# Shaping a minibinder for Entamoeba TATA-box-binding protein-like 1

Target sequence: MSSQSSPISLTNNDLEISSNNNKPIIKQLPVPTNEIEKPVIQNIVATVELDCTINLQDVVRRVRNAEYNPKRFGALIIRITNPKTTALVFHSGKLVVTGGKTVDDSRLAGRKYARILQRLGYNVKFNHFKIQNVVASCDMKFAISLKELIQLAPKITKYEPEIFPGVVYRLADPKMVLLIFASGKIVFTGGKEIEQINKAFSEIYKILLQVANNDN

Starting binder sequence: MEITDEQLAIILSSVRAFIGENPEKAIEFAKIMIKEQLGMSDEEIEKYDEKIEKVVRYLMEVMNE

Predicted structure:
Amino acid sequence: MSSQSSPISLTNNDLEISSNNNKPIIKQLPVPTNEIEKPVIQNIVATVELDCTINLQDVVRRVRNAEYNPKRFGALIIRITNPKTTALVFHSGKLVVTGGKTVDDSRLAGRKYARILQRLGYNVKFNHFKIQNVVASCDMKFAISLKELIQLAPKITKYEPEIFPGVVYRLADPKMVLLIFASGKIVFTGGKEIEQINKAFSEIYKILLQVANNDN
Amino acid sequence: MEITDEQLAIILSSVRAFIGENPEKAIEFAKIMIKEQLGMSDEEIEKYDEKIEKVVRYLMEVMNE
């Protein structure tokens, strides 16, 4: 693959606003665009309705790699390795699948969990498969002034560094929550599909350039 | 083992599926996710108990607004 990554020179043309002196000099672009990592899906939480009550004590006695401690948590936990995922099985027949990194893997895992229960004799269905949350992350490759970020967008940000070192940024369209760290690392949560995450990335990238931290 | 802030954020953001639920359920789910995804033992996770609970409660509150 030939590189399209010739360094994008931040030339004098990009830094000089010669005909309008009522605007400050625009900050230099911190990295070439070909080095910016697009968001990568890190986890998917999906749900399925099995439409069958599940006797969790029965299942935990008959399935390897299952855990059930109703004193601590009301769901039975089952694991599979391909796709590597974890399922929460509720007495009501709700199935929560987590750990998948693609929608197809999440759906396949859900079907495998339903098959496990079916083999135990439960008359399960596979209804209403739904992606509840997609968590993705990226690295802007430049530092971010979190102080400037909350000053820029005070109504949609929260920052409690004694509790959590990232800024919580509420994006309205697409509706998502972004966790933004001074290192330039970003976590996207609340999306339902990768296209929403990519749109959120395009929008937040423009904002974060305005608060890029150039002091070293 | 050391958990980076990004790793923690990725794992704990998954508690969003429990918004509206009892926070203790979200905390226990978060511990399950940390064990499953980072390979921590129960003993290792215990040293992070207070941090996990504090961060989970915070994230659930701010995500539910």
């Amino acid at each position: 693959m030939s590189s399209q990554s010739s360094p994008i020179s931040l030339t004098n043309n990009d830094l000089e606003i010669s005909s309008n002196n009522n605007k400050p000099i625009i900050k230099q672009l911190p990295v070439p665009t070909n080095e910016i990592e697009k968001p990568v899906i890190q986890n998917i939480v999906a749900t399925v309705e099995l439409d069958c009550t599940i006797n969790l004590q029965d299942v935990v006695r008959r399935v390897r790699n299952a855990e059930y401690n109703p004193k601590r948590f009301g769901a039975l936990i089952i694991r599979i390795t391909n796709p590597k995922t974890t399922a929460l099985v509720f007495h009501s027949g709700k199935l929560v699948v987590t750990g998948g990194k693609t929608v197809d893997d999440s759906r396949l895992a859900g079907r495998k969990y339903a098959r496990i229960l079916q083999r135990l004799g439960y008359n399960v269905k596979f209804n209403h498969f739904k992606i509840q949350n997609v968590v993705a992350s990226c690295d802007m490759k430049f530092a971010i002034s979190l102080k400037e970020l909350i000053q820029l967008a005070p109504k949609i940000t929260k920052y409690e560094p004694e509790i959590f070192p990232g800024v919580v940024y509420r994006l309205a369209d697409p509706k998502m929550v972004l966790l933004i760290f001074a290192s330039g690392k970003i976590v996207f949560t609340g999306g339902k599909e990768i296209e929403q995450i990519n749109k959120a990335f395009s929008e937040i990238y423009k904002i974060l350039l305005q608060v890029a931290n150039n002091d070293n | 083992m050391e958990i980076t802030d990004e790793q923690l954020a990725i794992i704990l953001s998954s508690v969003r599926a429990f918004i509206g639920e009892n926070p203790e359920k979200a905390i226990e789910f978060a511990k399950i996710m940390i064990k499953e995804q980072l390979g921590m033992s129960d003993e290792e996770i215990e040293k992070y108990d207070e941090k996990i609970e504090k961060v989970v409660r915070y994230l659930m509150e701010v995500m539910n607004e």

The target is TATA-box-binding protein-like 1 from Entamoeba, or possibly one domain of it. The site spans strands bearing hydrophobic and polar side chains, along with loops that carry target F73 and F164. The 65-residue binder meets it with three helices. All structures and binding changes described here come from computational prediction, not from observation.

Each design is made from, and compared with, the best so far, called the parent sequence. Target residues are labelled as such; all others belong to the binder.

## Helix 1 and the C-terminal region

What does A9→L do in helix 1?

Prediction: The design ranks worse. A9 rests against target F164 and F181, and with leucine no reliable binding pose emerges. There may be too little room beside those rings for a larger side chain.

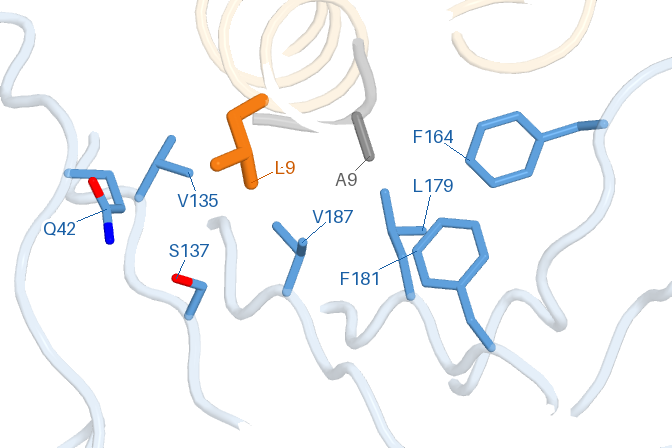
A9→L is overlaid on the earlier pose near target F164 and F181, with the old side chain gray, the new one orange and target residues blue. Throughout, dashed lines are the polar contacts of just the one model drawn; a bond that most other predictions lack is treated as absent in the text.

How does E65→R, a charge reversal at the C terminus, fare?

Prediction: It is expected to diminish binding. E65 lies against target R170, whereas the arginine design cannot be placed with confidence. Repulsion between the positive charges is a plausible cause.

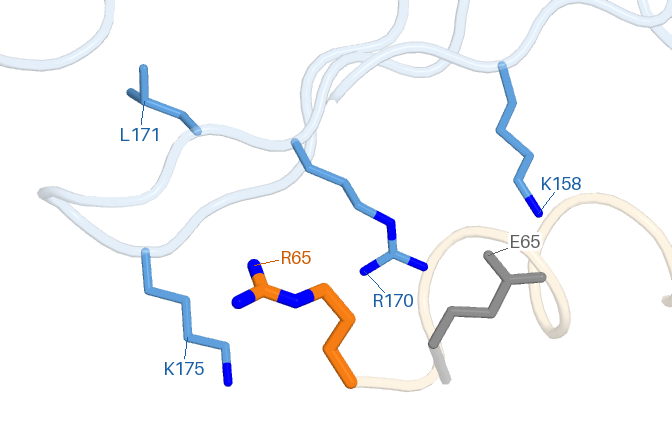
E65→R is overlaid on the earlier pose near target K158 and R170.

What follows when S13→F and A17→E are combined in helix 1?

Prediction: The pair ranks worse. S13 has a backbone hydrogen bond with target N133 and touches target V135 and T189, while A17 meets target V45. The new pose is uncertain, and either added bulk or added charge could be responsible.

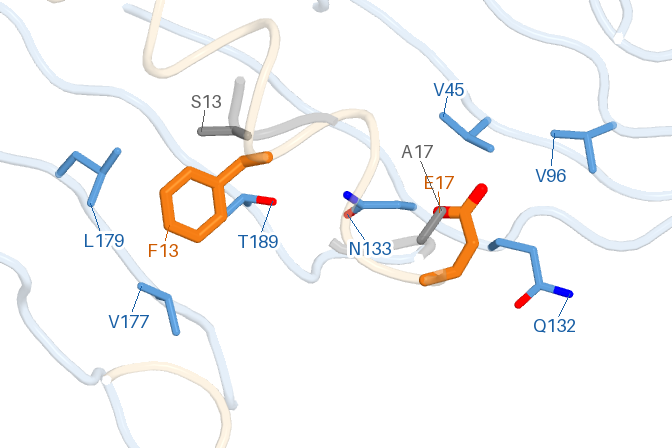
S13→F and A17→E appear with target V45, N133 and T189.

How does K54→Y in helix 3 compare?

Prediction: Modelled binding diminishes. K54 only grazes target I163, yet the tyrosine design has no dependable pose. So faint a contact does not explain the loss.

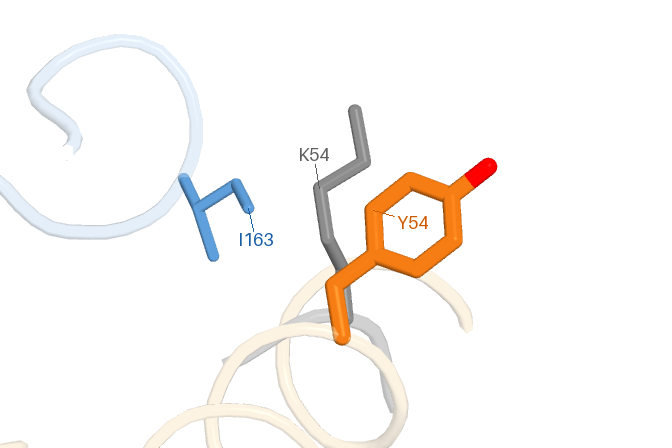
K54→Y is shown beside target I163.

## Packing along the three helices

What is the effect of F29→L in helix 2?

Prediction: The ranking is essentially unchanged, and the parent sequence keeps F29. Its ring lies on target L88 and T98, while leucine meets target L88 and F73. Elsewhere, F18 gains target V96 and I10 loses target S137, among other shifts that may cancel out.

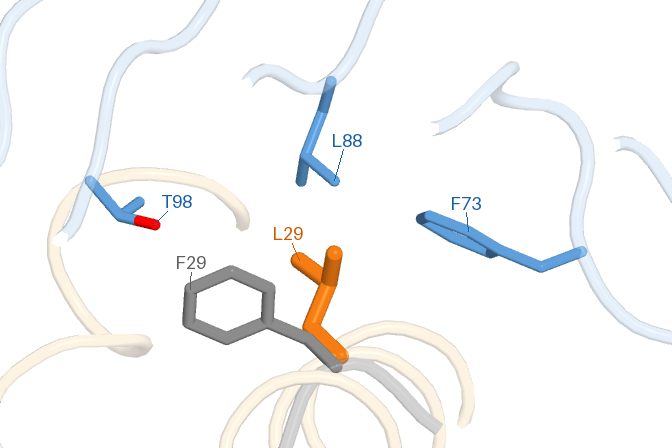
F29→L appears with target F73, L88 and T98.

What does V62→I do near the end of helix 3?

Prediction: It is predicted to boost binding and enters the parent sequence. Isoleucine keeps valine's contacts with target K158 and V168 and its backbone hydrogen bond with target R170, and now packs against that arginine too. The extra carbon probably fills spare space.

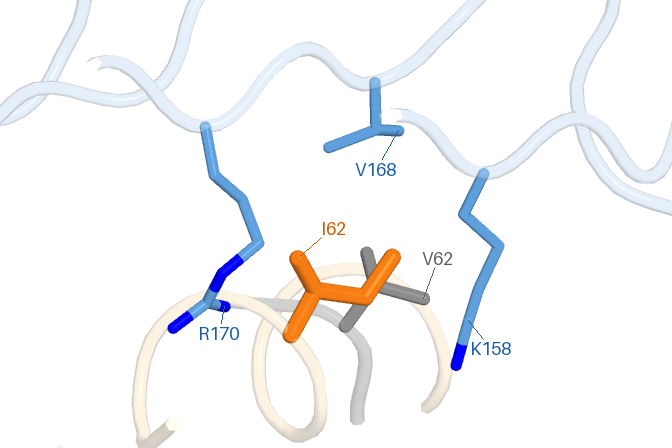
V62→I is shown with target K158, V168 and R170.

How does D5→E, early in helix 1, fare?

Prediction: This design ranks worse. D5 nestles against target P165 and F181; glutamate instead hydrogen-bonds to target S137. E6, A9 and S13 also lose packing, suggesting that a longer side chain unsettles the helix even with the charge conserved.

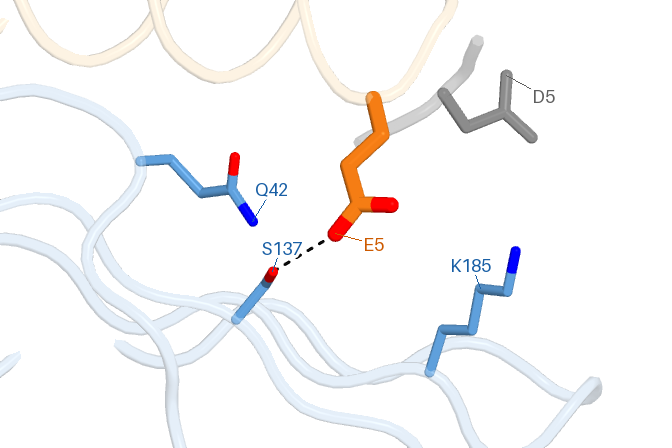
D5→E appears near target Q42, S137 and K185, with the old binder overlaid on the new pose.

What does F29→L do with I62 present?

Prediction: It ranks far worse. The ring that meets target L88 and T98 is gone, and no trustworthy pose results. The contacts do not explain why the same replacement is neutral in the starting sequence.

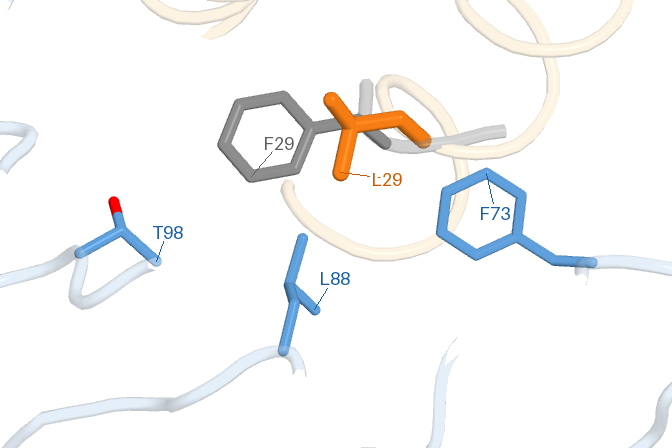
F29→L is drawn among target F73, L88 and T98.

What happens with K35→R in helix 2?

Prediction: The design ranks better, so R35 is carried forward. Both side chains form a salt bridge with target E67 while sitting near the positive target R79. Arginine's broader charged group may pair more comfortably, though the contacts themselves show no difference.

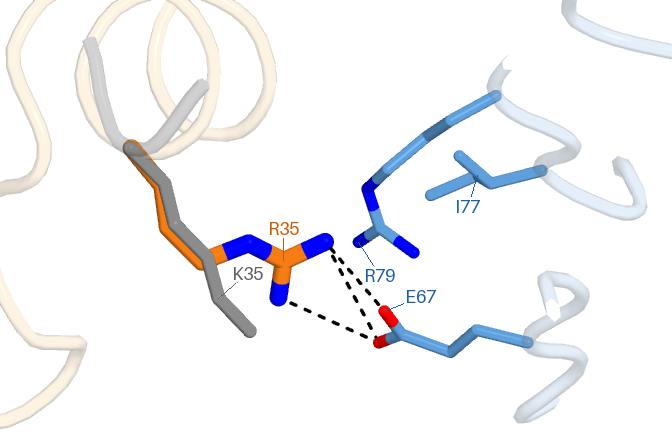
K35→R appears with target E67, I77 and R79.

## Helix 1 on the target's strands

How does A17→L affect the design?

Prediction: Computed binding diminishes. Alanine sits on target V45, but leucine reaches to target V96 and Q132. Although E36 gains a hydrogen bond to target T86, S13 loses one with target T189 and M63 leaves target V177. The bulk may nudge the binder out of place.

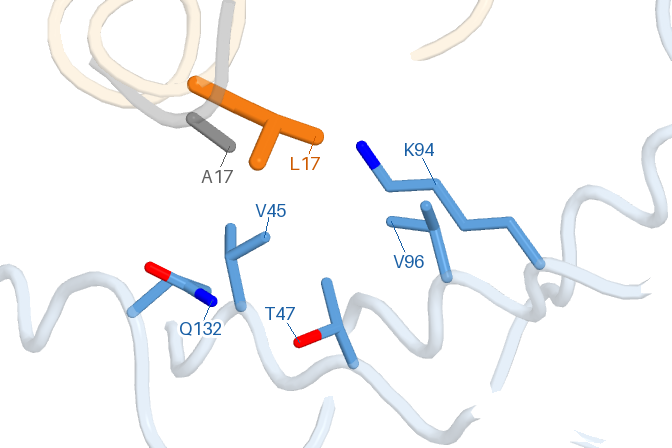
A17→L is shown with target V45, V96 and Q132.

What comes of I10→Q?

Prediction: It ranks worse. Glutamine retains isoleucine's contacts with target Q42 and V187 but not target V135, and D5 loses target F181. A polar amide probably suits this valine patch less well than a branched hydrocarbon.

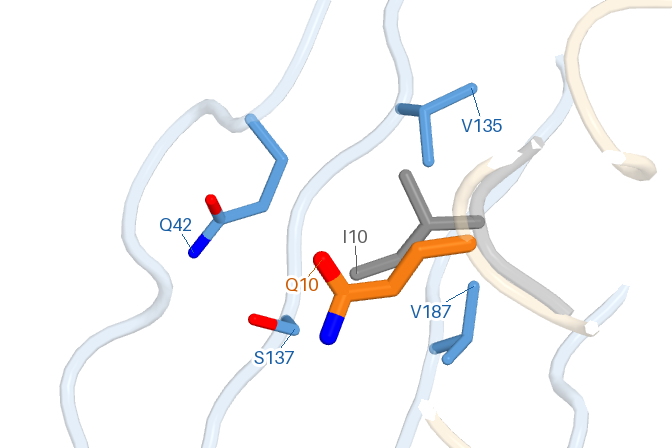
I10→Q appears with target Q42, V135 and V187.

Where does S13→Y rank?

Prediction: It ranks far worse than the parent sequence. Tyrosine adds packing against target N133 and V135 but gives up the backbone hydrogen bond with target T189. A17 and M63 lose target V45 and V177, respectively, as though the ring props the surfaces apart.

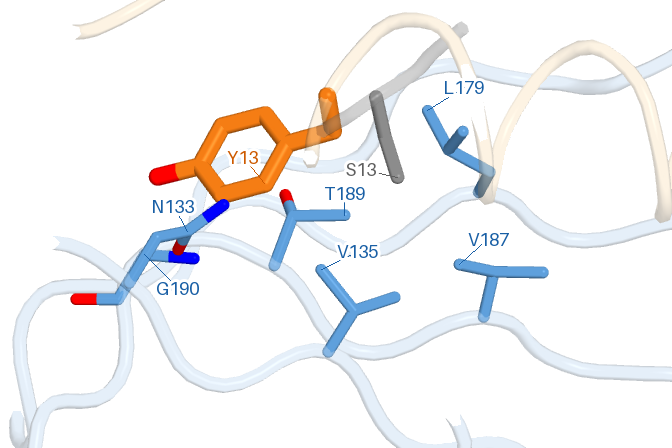
S13→Y is drawn with target N133, V135 and T189.

## Helix 1 and its neighbours across the interface

What do A9→G in helix 1 and E65→Q at the C terminus do together?

Prediction: They are predicted to boost binding, and both join the parent sequence. Glycine only brushes target F164, F181 and V187, where alanine packs. Glutamine exchanges the salt bridge with target R170 for a hydrogen bond and packing, while I62 loses its backbone bond there. L8 now reaches target F164, and E21 forms a salt bridge with target K94. Helix 1 may settle more closely, but neither replacement can be credited alone.

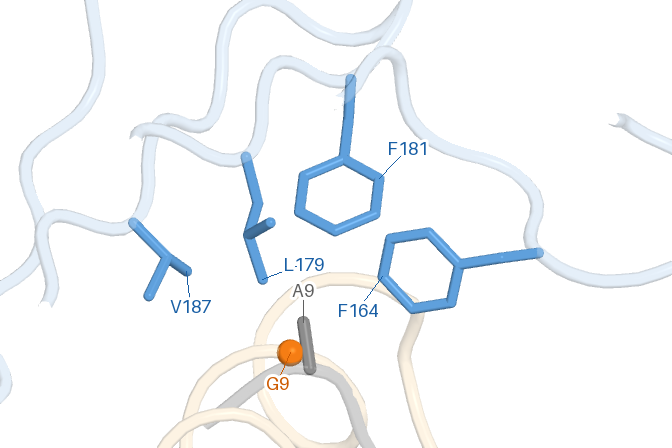
A9→G appears with target F164, L179, F181 and V187.

How does the pairing of D5→A and S13→Y fare?

Prediction: Expected binding diminishes sharply. In the parent sequence, D5 meets target P165 and F181, and S13 has backbone hydrogen bonds with target N133 and T189. With both replaced, the binder has no reliable placement, and this design cannot apportion the loss.

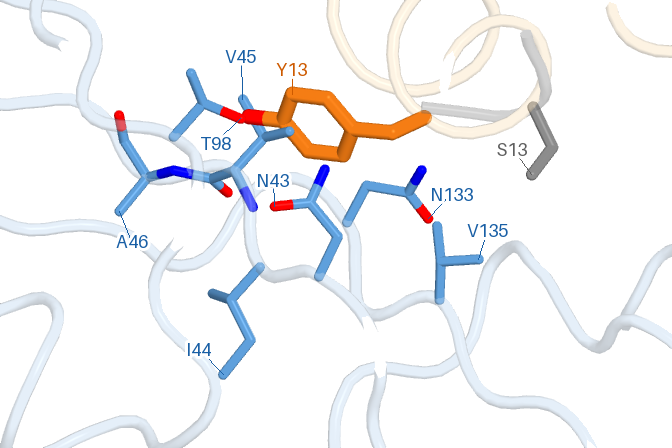
S13→Y is overlaid on the earlier pose near target N43, V45 and N133.

What about D5→A with M33→F in helix 2?

Prediction: This combination ranks far worse. Alanine still touches target P165 and F181, and phenylalanine presses on target T98, which methionine only skims. However, L8 loses target F164, V55 loses target I163, and S13 loses its bond with target T189. These losses may outweigh the gains, but cannot be traced to either replacement.

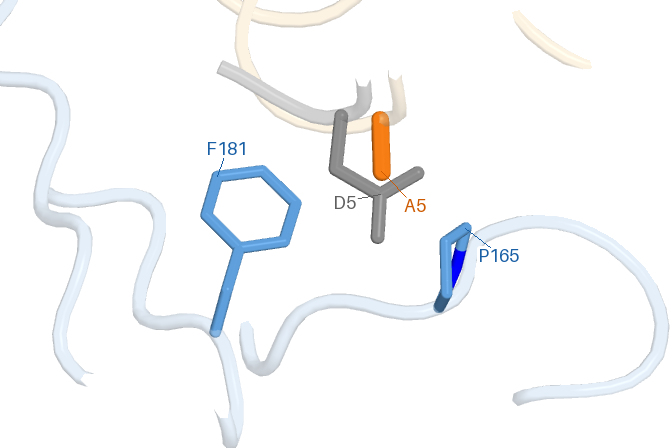
D5→A is shown beside target P165 and F181.

What does S14→V do in helix 1?

Prediction: It greatly diminishes modelled binding. S14 hydrogen-bonds to target N43, and the valine design finds no convincing pose. Valine lacks a hydroxyl and adds a branch, so it probably suits this polar partner poorly.

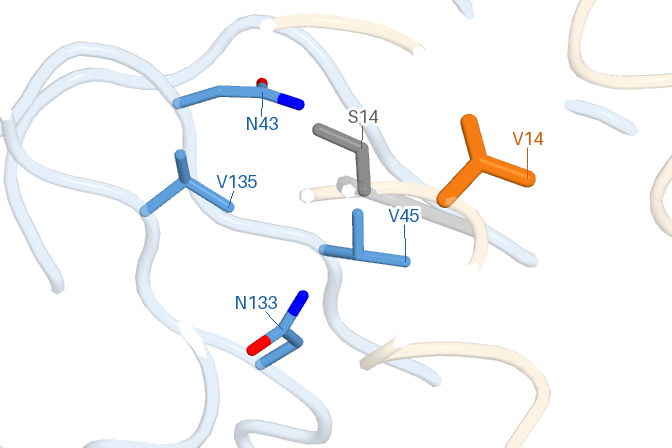
S14→V is overlaid on the earlier pose near target N43 and V45.

How does S13→Y alone fare with G9 and Q65 present?

Prediction: It again ranks far worse. The ring reaches target V177 and L179, but the backbone bond with target T189 disappears, as do A17's contact with target V45 and E21's salt bridge. New local packing seems to cost the wider fit.

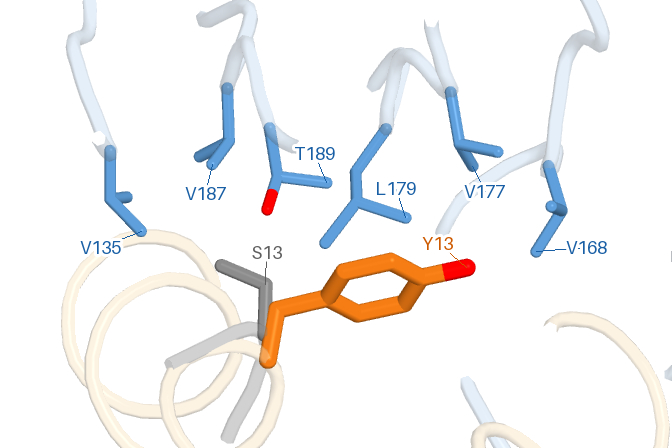
S13→Y appears with target V177, L179 and T189.

What does D5→A do by itself?

Prediction: Predicted binding diminishes greatly. Alanine makes no lasting contact where aspartate meets target P165 and F181, and the binder shifts. L8 and L12 move onto target L179, while E6 loses its hydrogen bond to target S137 and salt bridge with target K185. D5 may hold helix 1 in register, and its loss could account for much of the decline in both paired designs.

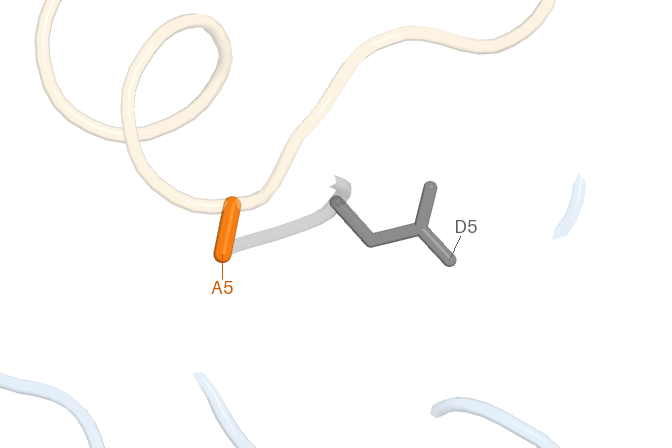
D5→A is shown with the old binder overlaid on the new pose and no target residue near enough to draw.

## The whole interface

The best design carries A9→G, K35→R, V62→I and E65→Q. It ranks far better than the start, and its interface is predicted with confidence.

Final binder sequence: MEITDEQLGIILSSVRAFIGENPEKAIEFAKIMIREQLGMSDEEIEKYDEKIEKVVRYLMEIMNQ

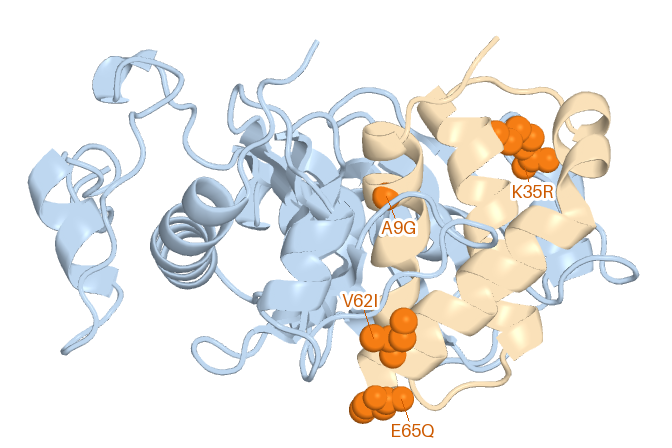
The final complex shows the target in pale blue and the binder in pale orange, with changed side chains as orange spheres.

Along helix 1, the predictions favor aspartate at 5 beside target P165 and F181, hydrophobic isoleucine at 10 on target V135 and V187, and hydrogen-bonding serines at 13 and 14. Positions 9 and 17 fare best when small.

In helix 2, they favor arginine at 35 opposite target E67, with phenylalanine the safer choice at 29. Toward the C terminus, they prefer isoleucine at 62 and glutamine at 65 against target R170, the latter supported only together with G9. Y58 and L59 also cover target F164, though no replacement tests them.

The predictions argue against bulk at 9, 13 or 17, lengthening or trimming D5, a polar amide at 10, valine at 14, tyrosine at 54 and a positive charge at 65.